Side-chain preferences of a minibinder against a ChrR-like cupin protein

A proline, its rigid ring set in a loop just past the end of a strand, is the most distinctive residue of this site on a bacterial ChrR-like cupin domain-containing protein. Around it lie further prolines, glycines, hydrophobic side chains and several acidic residues. All structures and outcomes described here are computed predictions, and none comes from an experiment.

Target sequence: MTHEPNHPNGTDHLPWAEVSPGFSLKLLRGEADGDTRALLLRLEPGTLVPRHRHEGEVHALNLAGHRKLLDTGEVVGPGGYVYEPAGNEDSWMAVGDEPVVVFVTVRGAMETLGADGGVAERSTTAGIAEYYRGVLARHGAGR

Starting design, a helical minibinder of 63 residues: PTREEIRAELKRMLAELMEAAKDYPQMPVYIAHIKKLIKDGEFKLARYYIQRLMRFLEKLKAQ

The predicted pose of the binder on its target:
């Protein structure tokens, strides 16, 4: 049996967990053994997702707002789909006046690159799951 | 206010943010982003994001 339920009536009961300035997530499902995860991401207007590299592929479906892929200048709006192959490196930002919400599936680690080009942070399914469990515990305790 | 006055105000706000952020090694990439927003004339986004970063730093300092 899994410990992560379906959310057939939406995810408003799940807290947004901030992971960097203006960038929050909801963990919908994580499978640590394969390092795979399904997330909702939210970016406040103007928020940067710094340059990062994915070990595995990413499938992203924009649900709300507009985000700009900084390497290409493409603007992805609601309903827009983006695929990133394994090893892909990019950066992107929220544009416009509305928060961006994106559904993503991610395979493998994500490494955030610092200003010097070195790895500043490494993100995995197990790490996100542990962080989100803490967020959930604090959210439930404040009920 | 003129666009140049808005730019000057944003640069003052950014200087305050830079001082608040100086001991946080993750912050330089976000500072560079704000500098680019100001340079490109994206003043509304720059203001909003400076304010957001200040709130984020407040949370970090409270931990």
């Amino acid at each position: 049996m899994t410990h992560e339920p379906n959310h057939p009536n939406g995810t408003d009961h799940l807290p947004w967990a901030e992971v960097s300035p203006g960038f929050s997530l909801k963990l919908l499902r994580g499978e640590a053994d394969g390092d795979t995860r399904a997330l909702l991401l939210r970016l406040e207007p103007g928020t940067l997702v710094p340059r990062h590299r994915h070990e595995g592929e990413v499938h992203a479906l924009n649900l709300a707002g507009h985000r700009k892929l900084l390497d290409t200048g493409e603007v992805v709006g609601p309903g827009g789909y983006v695929y990133e192959p394994a090893g892909n490196e990019d950066s992107w930002m929220a544009v416009g006046d509305e928060p961006v919400v994106v559904f993503v599936t991610v395979r493998g680690a994500m490494e955030t690159l610092g200003a010097d080009g070195g790895v500043a942070e490494r993100s995995t399914t197990a790490g996100i799951a542990e962080y989100y469990r803490g967020v959930l515990a604090r959210h439930g305790a404040g009920r | 206010p003129t666009r140049e006055e808005i730019r000057a105000e944003l640069k003052r706000m950014l200087a305050e943010l830079m001082e608040a952020a100086k001991d946080y090694p993750q912050m330089p990439v976000y500072i560079a982003h704000i500098k680019k927003l100001i340079k490109d004339g994206e003043f509304k986004l720059a203001r909003y994001y400076i304010q957001r970063l200040m709130r984020f730093l407040e949370k970090l300092k409270a931990q």

The binder meets the target with its second and third helices. From helix 2, Val29, Tyr30 and His33 cover a patch that includes target Leu48, Pro50 and Met93. From helix 3, Leu45 and Tyr48 lie against target Pro45, while Tyr49, Leu53 and Phe56 join Tyr30 around target Pro21, the loop proline. Binder Lys44 pairs with target Asp97, and binder Arg52 and Lys59 with target Glu18. Each round applies its swaps to the running best, initially the starting design.

1. Tyr30Lys with Leu53Gln scores far below the starting design. Both original side chains rest on target Pro21, and the tyrosine also reaches target Leu48 and Pro50. The variant cannot be placed reliably, plausibly because flexible polar groups cover this nonpolar surface poorly.

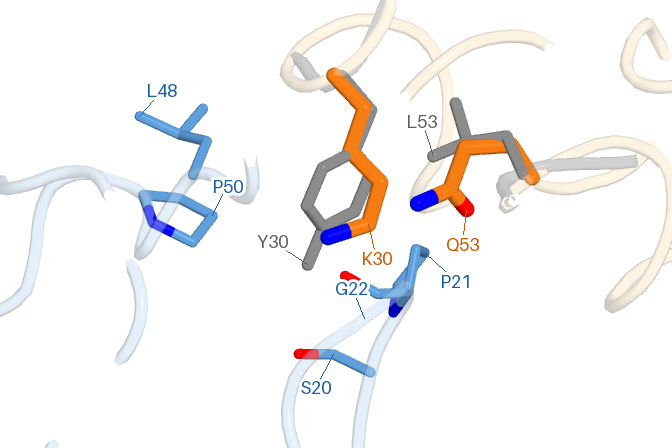
Tyr30Lys and Leu53Gln are laid onto the earlier pose near target Pro21, Leu48 and Pro50, with old side chains gray, new ones orange and target residues blue. These views use one predicted model apiece and draw its polar contacts as dashes; only those that persist from model to model count as bonds in the text.

2. His33Arg and Tyr48Arg together score far below the running best, and the binding geometry becomes uncertain. Binder His33 had hydrogen bonded to the backbone of target Gly46, and binder Tyr48 to target Glu44. Arginine might seem suited to an acidic site, but both swaps remove a ring lying on nonpolar target atoms.

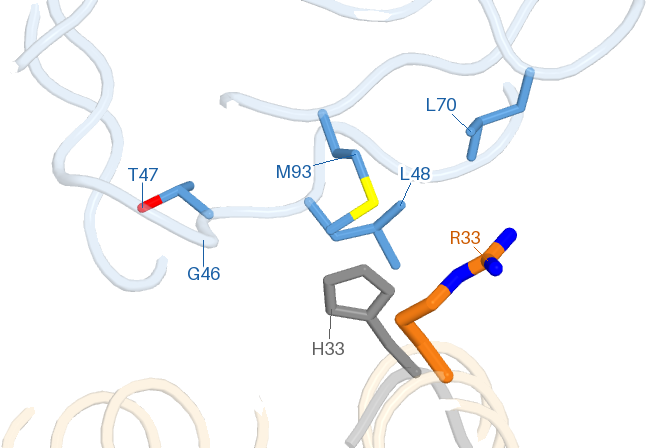
His33Arg is shown beside target Gly46, Leu48, Leu70 and Met93.

3. With His33Phe and Tyr49Val, the design scores far below the running best. The original residues both hydrogen bond to the target backbone, the histidine at Gly46 and the tyrosine at Pro21 and Leu48. Neither new side chain can do so, and no dependable complex emerges to show which change matters more.

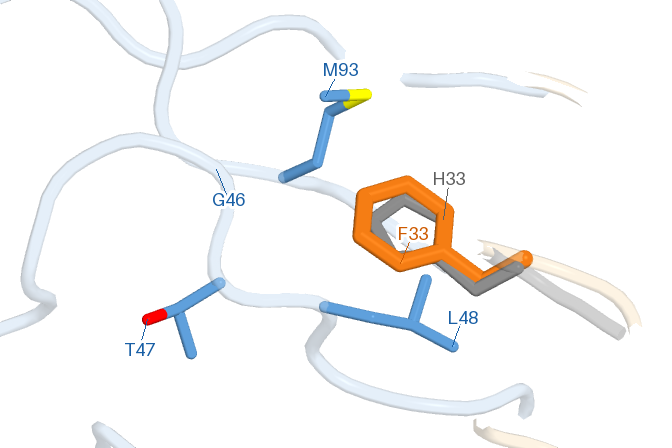
His33Phe is overlaid on the earlier pose near target Gly46, Leu48 and Met93.

4. Leu37Tyr with Phe56Ser scores far below the running best. Binder Leu37 only grazes target Gly46 and Met93, whereas binder Phe56 covers target Glu18, Ser20 and Pro21. Crowding at the first position or lost coverage at the second could explain why the variant finds no clear placement.

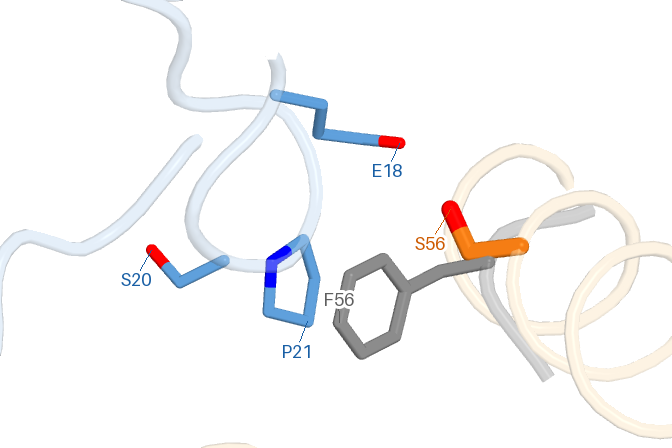
Phe56Ser is overlaid on the earlier pose near target Glu18, Ser20 and Pro21.

5. Tyr30Phe alone scores below the running best. The new ring still meets target Pro21 and Pro50 but no longer reaches target Leu48. Since only a hydroxyl is removed, and no hydrogen bond to the target is seen for it, the tyrosine may help through its extra reach or the positioning of its ring.

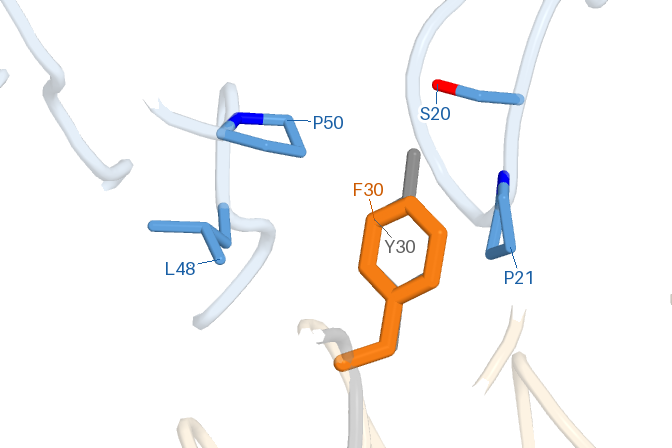
Tyr30Phe is shown with target Pro21, Leu48 and Pro50.

6. Pairing His33Arg with Leu45Met gives a design that scores far below the running best. Binder Leu45 had rested on target Pro45 and Gly46, but the variant's contacts cannot be trusted. The arginine shared with round 2 is the likelier cause, although neither round isolates it.

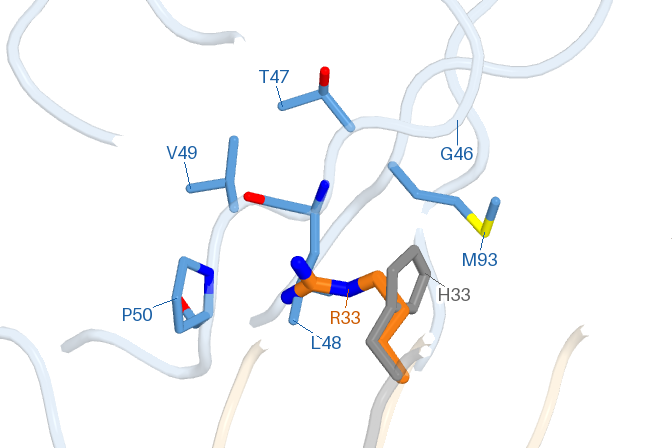
His33Arg is laid onto the earlier pose near target Gly46, Leu48, Pro50 and Met93.

7. Tyr48Phe with Arg52Asn scores above the running best, and both swaps are carried forward. Binder Phe48 stays on target Pro45 without the hydrogen bond to target Glu44. Binder Asn52 gives up the salt bridge to target Glu18 and lies against target Gly22 and Glu44. Elsewhere, binder Leu45 gains target Val95, while binder Tyr49 loses its bond to the backbone of target Pro21. A compact residue may fit position 52 better, but the credit cannot be divided between the swaps.

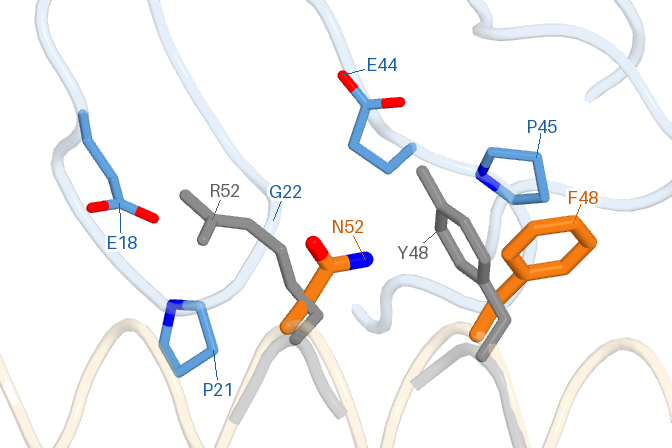
Arg52Asn and Tyr48Phe are shown with target Glu18, Gly22, Glu44 and Pro45.

8. Leu45Val and Tyr49Leu score far below the new running best. Binder Leu45 had covered target Pro45, Gly46 and Val95, and binder Tyr49 target Pro21, Gly46 and Thr47; their smaller replacements merely brush the surface. Binder His33 also loses its backbone hydrogen bond, and binder Asn52 its contact with target Glu44. New contacts from binder Val29 and Tyr30 apparently do not compensate.

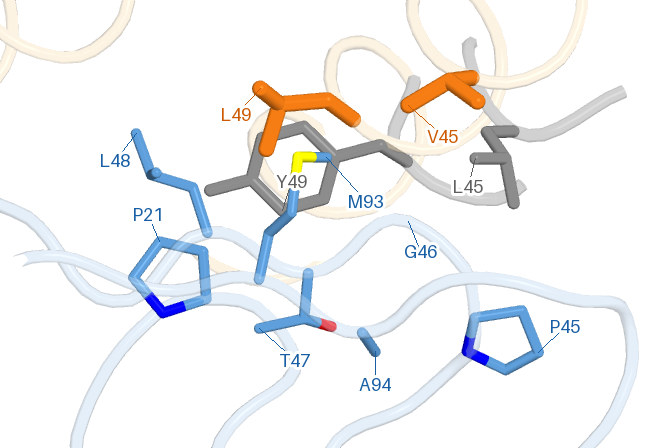
Tyr49Leu and Leu45Val are shown with target Pro21, Pro45, Gly46 and Met93.

9. Leu45Val with Phe56Val scores far below the running best and yields no reliable complex. Valine is short and less favorable in a helix than leucine. It may fail to reach target Pro45 and Val95 from one position, or target Ser20 and Pro21 from the other.

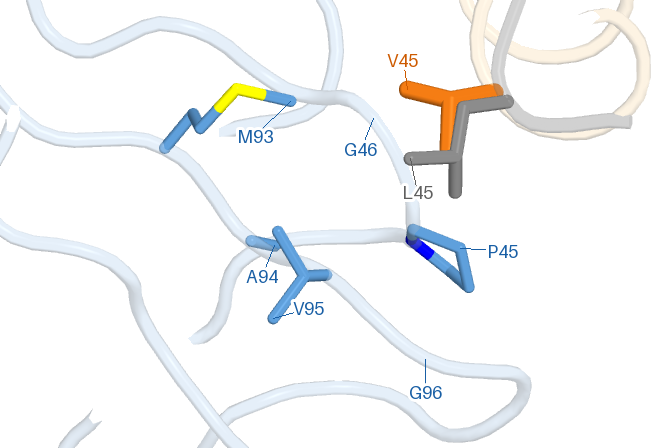
Leu45Val is overlaid on the earlier pose near target Pro45, Gly46 and Val95.

10. The combination of Leu37His and Phe48Tyr scores far below the running best, in which binder Leu37 now rests on target Met93. The variant's placement is uncertain. Because the starting design accommodates tyrosine at position 48, suspicion falls mainly on putting a polar histidine against the target methionine.

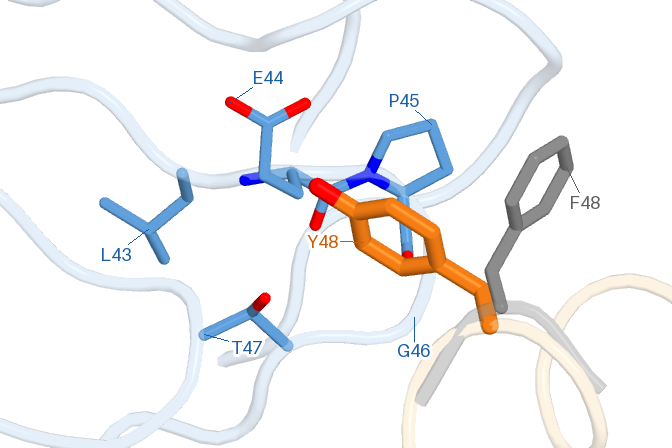
Phe48Tyr is laid onto the earlier pose near target Glu44, Pro45 and Gly46.

11. Tyr30Ile with Tyr49Met scores far below the running best. Two aromatic rings that flank target Pro21 give way to aliphatic chains, and no convincing binding mode remains. Hydrophobic character alone seems insufficient at one or both positions.

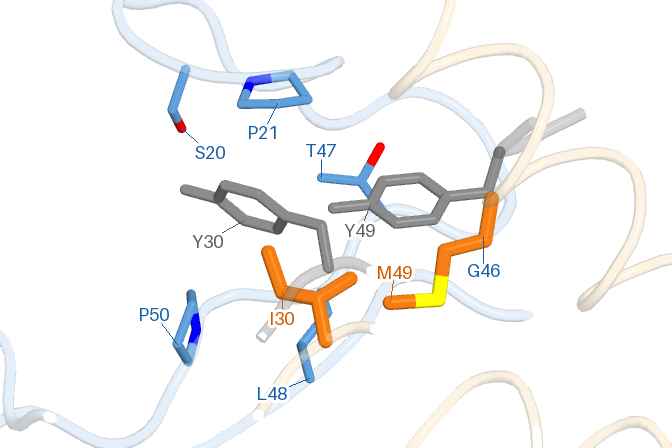
Tyr49Met and Tyr30Ile are shown with target Pro21, Gly46, Thr47 and Pro50.

12. Leu53Val alone scores above the running best and is carried forward. Valine touches target Pro21 as leucine did, while binder Tyr30 loses contact with target Pro50. The smaller side chain may sit more comfortably by the loop, but the contacts do not explain the gain.

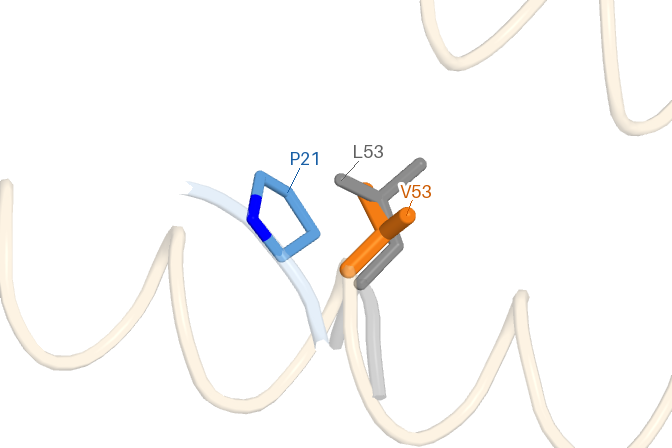
Leu53Val is shown against target Pro21.

13. With Tyr49Glu and Lys59Ala, the design scores far below the running best and cannot be positioned with confidence. One swap replaces a ring on target Gly46 and Thr47 with a carboxylate, which is costly to bury. The other removes a salt bridge to target Glu18. Both make the binder more negative, probably a liability at this acidic site.

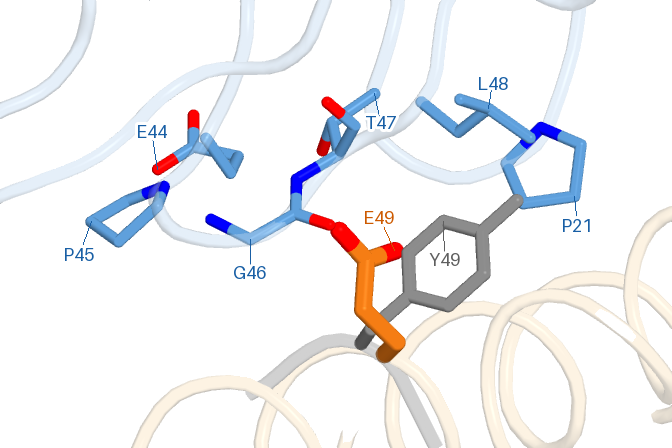
Tyr49Glu is overlaid on the earlier pose near target Glu44, Gly46 and Thr47.

14. His33Arg with Phe48Tyr scores far below the running best. Binder Arg33 keeps target Leu48 but loses both target Met93 and the hydrogen bond to target Gly46. Binder Tyr48 meets target Pro45 just as phenylalanine did, so the contacts point toward the arginine.

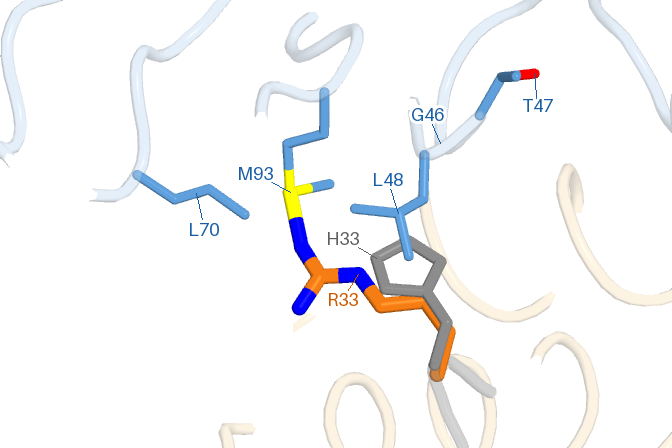
His33Arg is shown among target Gly46, Leu48, Leu70 and Met93.

15. His33Val on its own scores far below the running best, leaving no trustworthy pose. This round isolates position 33. Histidine's compact, flat, polar ring appears to suit the space by target Gly46, Leu48 and Met93 in a way that valine, and probably arginine and phenylalanine, cannot match.

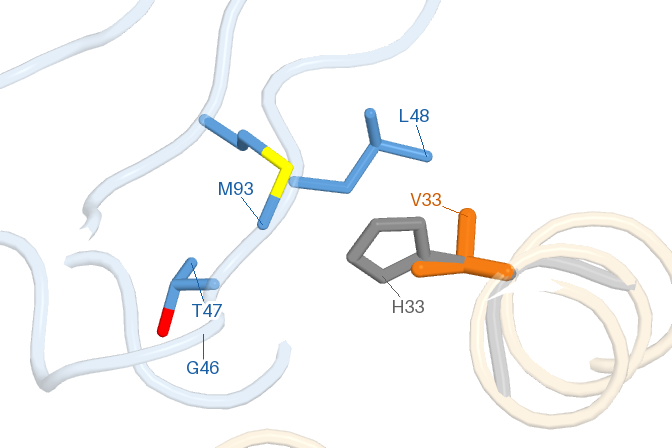
His33Val is laid onto the earlier pose near target Gly46, Leu48 and Met93.

16. Phe48Tyr with Tyr49Ser scores above the running best, and both swaps are kept. Binder Tyr48 retains target Pro45 and now hydrogen bonds to target Asp97, while binder Ser49 hardly reaches target Gly46. Binder Met27 gains target Pro21, and binder Tyr30 regains target Leu48 and Pro50. In exchange, binder His33 loses its backbone hydrogen bond and binder Leu45 leaves target Pro45 and Gly46. The small serine may let the helices settle differently, although neither swap is tested alone.

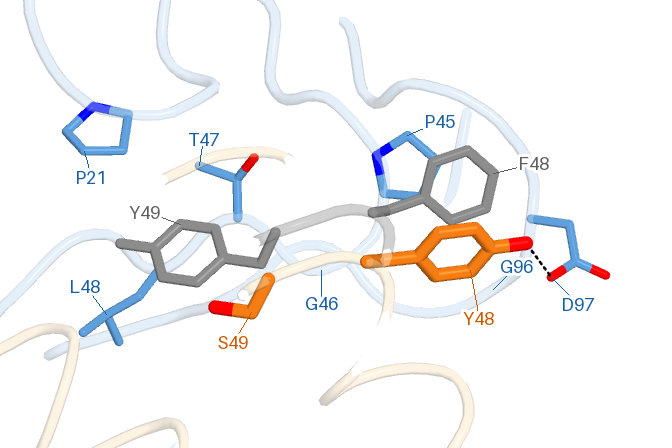
Tyr49Ser and Phe48Tyr are shown with target Pro21, Pro45, Gly46 and Asp97.

17. Tyr48His and Ser49Asn score below the running best. Binder His48 lies on target Glu44 and Pro45 without bonding to target Asp97. Binder Asn49 and His33 both gain hydrogen bonds to the backbone of target Gly46, and binder Leu45 shifts from target Val95 back to Pro45 and Gly46. Binder Leu37 loses target Met93, and binder Asn52 its bond to the backbone of target Pro45. The losses seem to outweigh the new bonds.

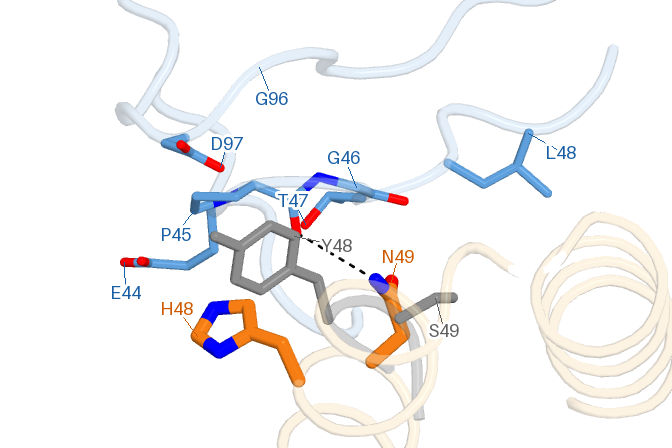
Tyr48His and Ser49Asn are shown with target Glu44, Pro45, Gly46 and Asp97.

18. Lys44Asp with Phe56Leu scores below the running best. The charge reversal removes the salt bridge to target Asp97, and binder Tyr48 now touches that aspartate without a hydrogen bond. Binder Leu56 keeps target Ser20 and Pro21 but misses target Glu18 and Val19. Either swap could be responsible, and a new bond from binder Ser49 to the backbone of target Gly46 does not make up the difference.

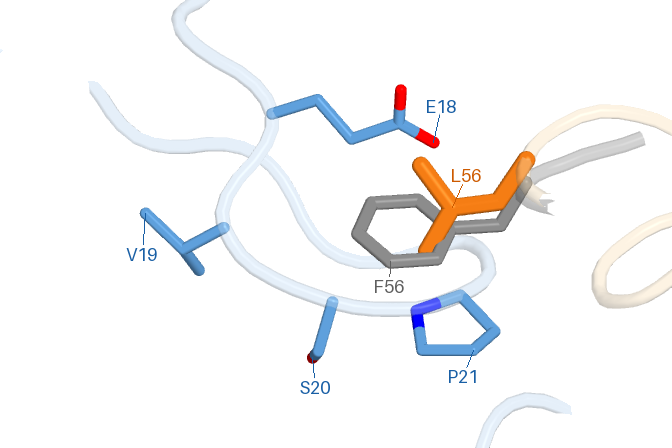
Phe56Leu is shown with target Glu18, Val19, Ser20 and Pro21.

The best design overall comes from round 16. It scores far above the start, and its interface is predicted with confidence. It carries Tyr49Ser, Arg52Asn and Leu53Val, position 48 having returned to tyrosine.

Final design: PTREEIRAELKRMLAELMEAAKDYPQMPVYIAHIKKLIKDGEFKLARYSIQNVMRFLEKLKAQ

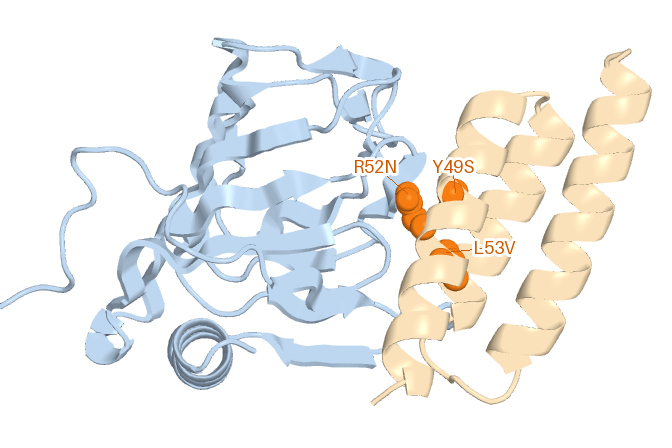
The final complex is shown with the target pale blue, the binder pale orange and the side chains that differ from the start as orange spheres.

The predictions favor a binder that surrounds target Pro21 with nonpolar surface, supplied here by Met27, Tyr30, Val53 and Phe56. Single swaps support tyrosine over phenylalanine at binder position 30, valine over leucine at 53 and, most strongly, histidine over valine at 33. That histidine lies on target Leu48 and Met93, and its fit seems to matter more than its hydrogen bond, which the best design lacks. Binder Val29 and Leu37 extend the nonpolar cover to target Pro50 and Met93.

The remaining preferences rest on paired swaps and are less certain. On the binder, they favor leucine at 45 against target Val95, tyrosine at 48 spanning target Pro45 and Asp97, and asparagine at 52 bonding to target Thr47 and the Pro45 backbone. They also favor a broad aromatic ring at 56, and lysines at 44 and 59 facing target Asp97 and Glu18. Binder position 49 accepts tyrosine, or serine alongside Tyr48, whereas every variant with a medium-sized residue there scores lower. The predictions argue against replacing binder His33, shrinking the side chains at 30 or 56, placing valine at 45, or adding negative charge opposite this acidic surface.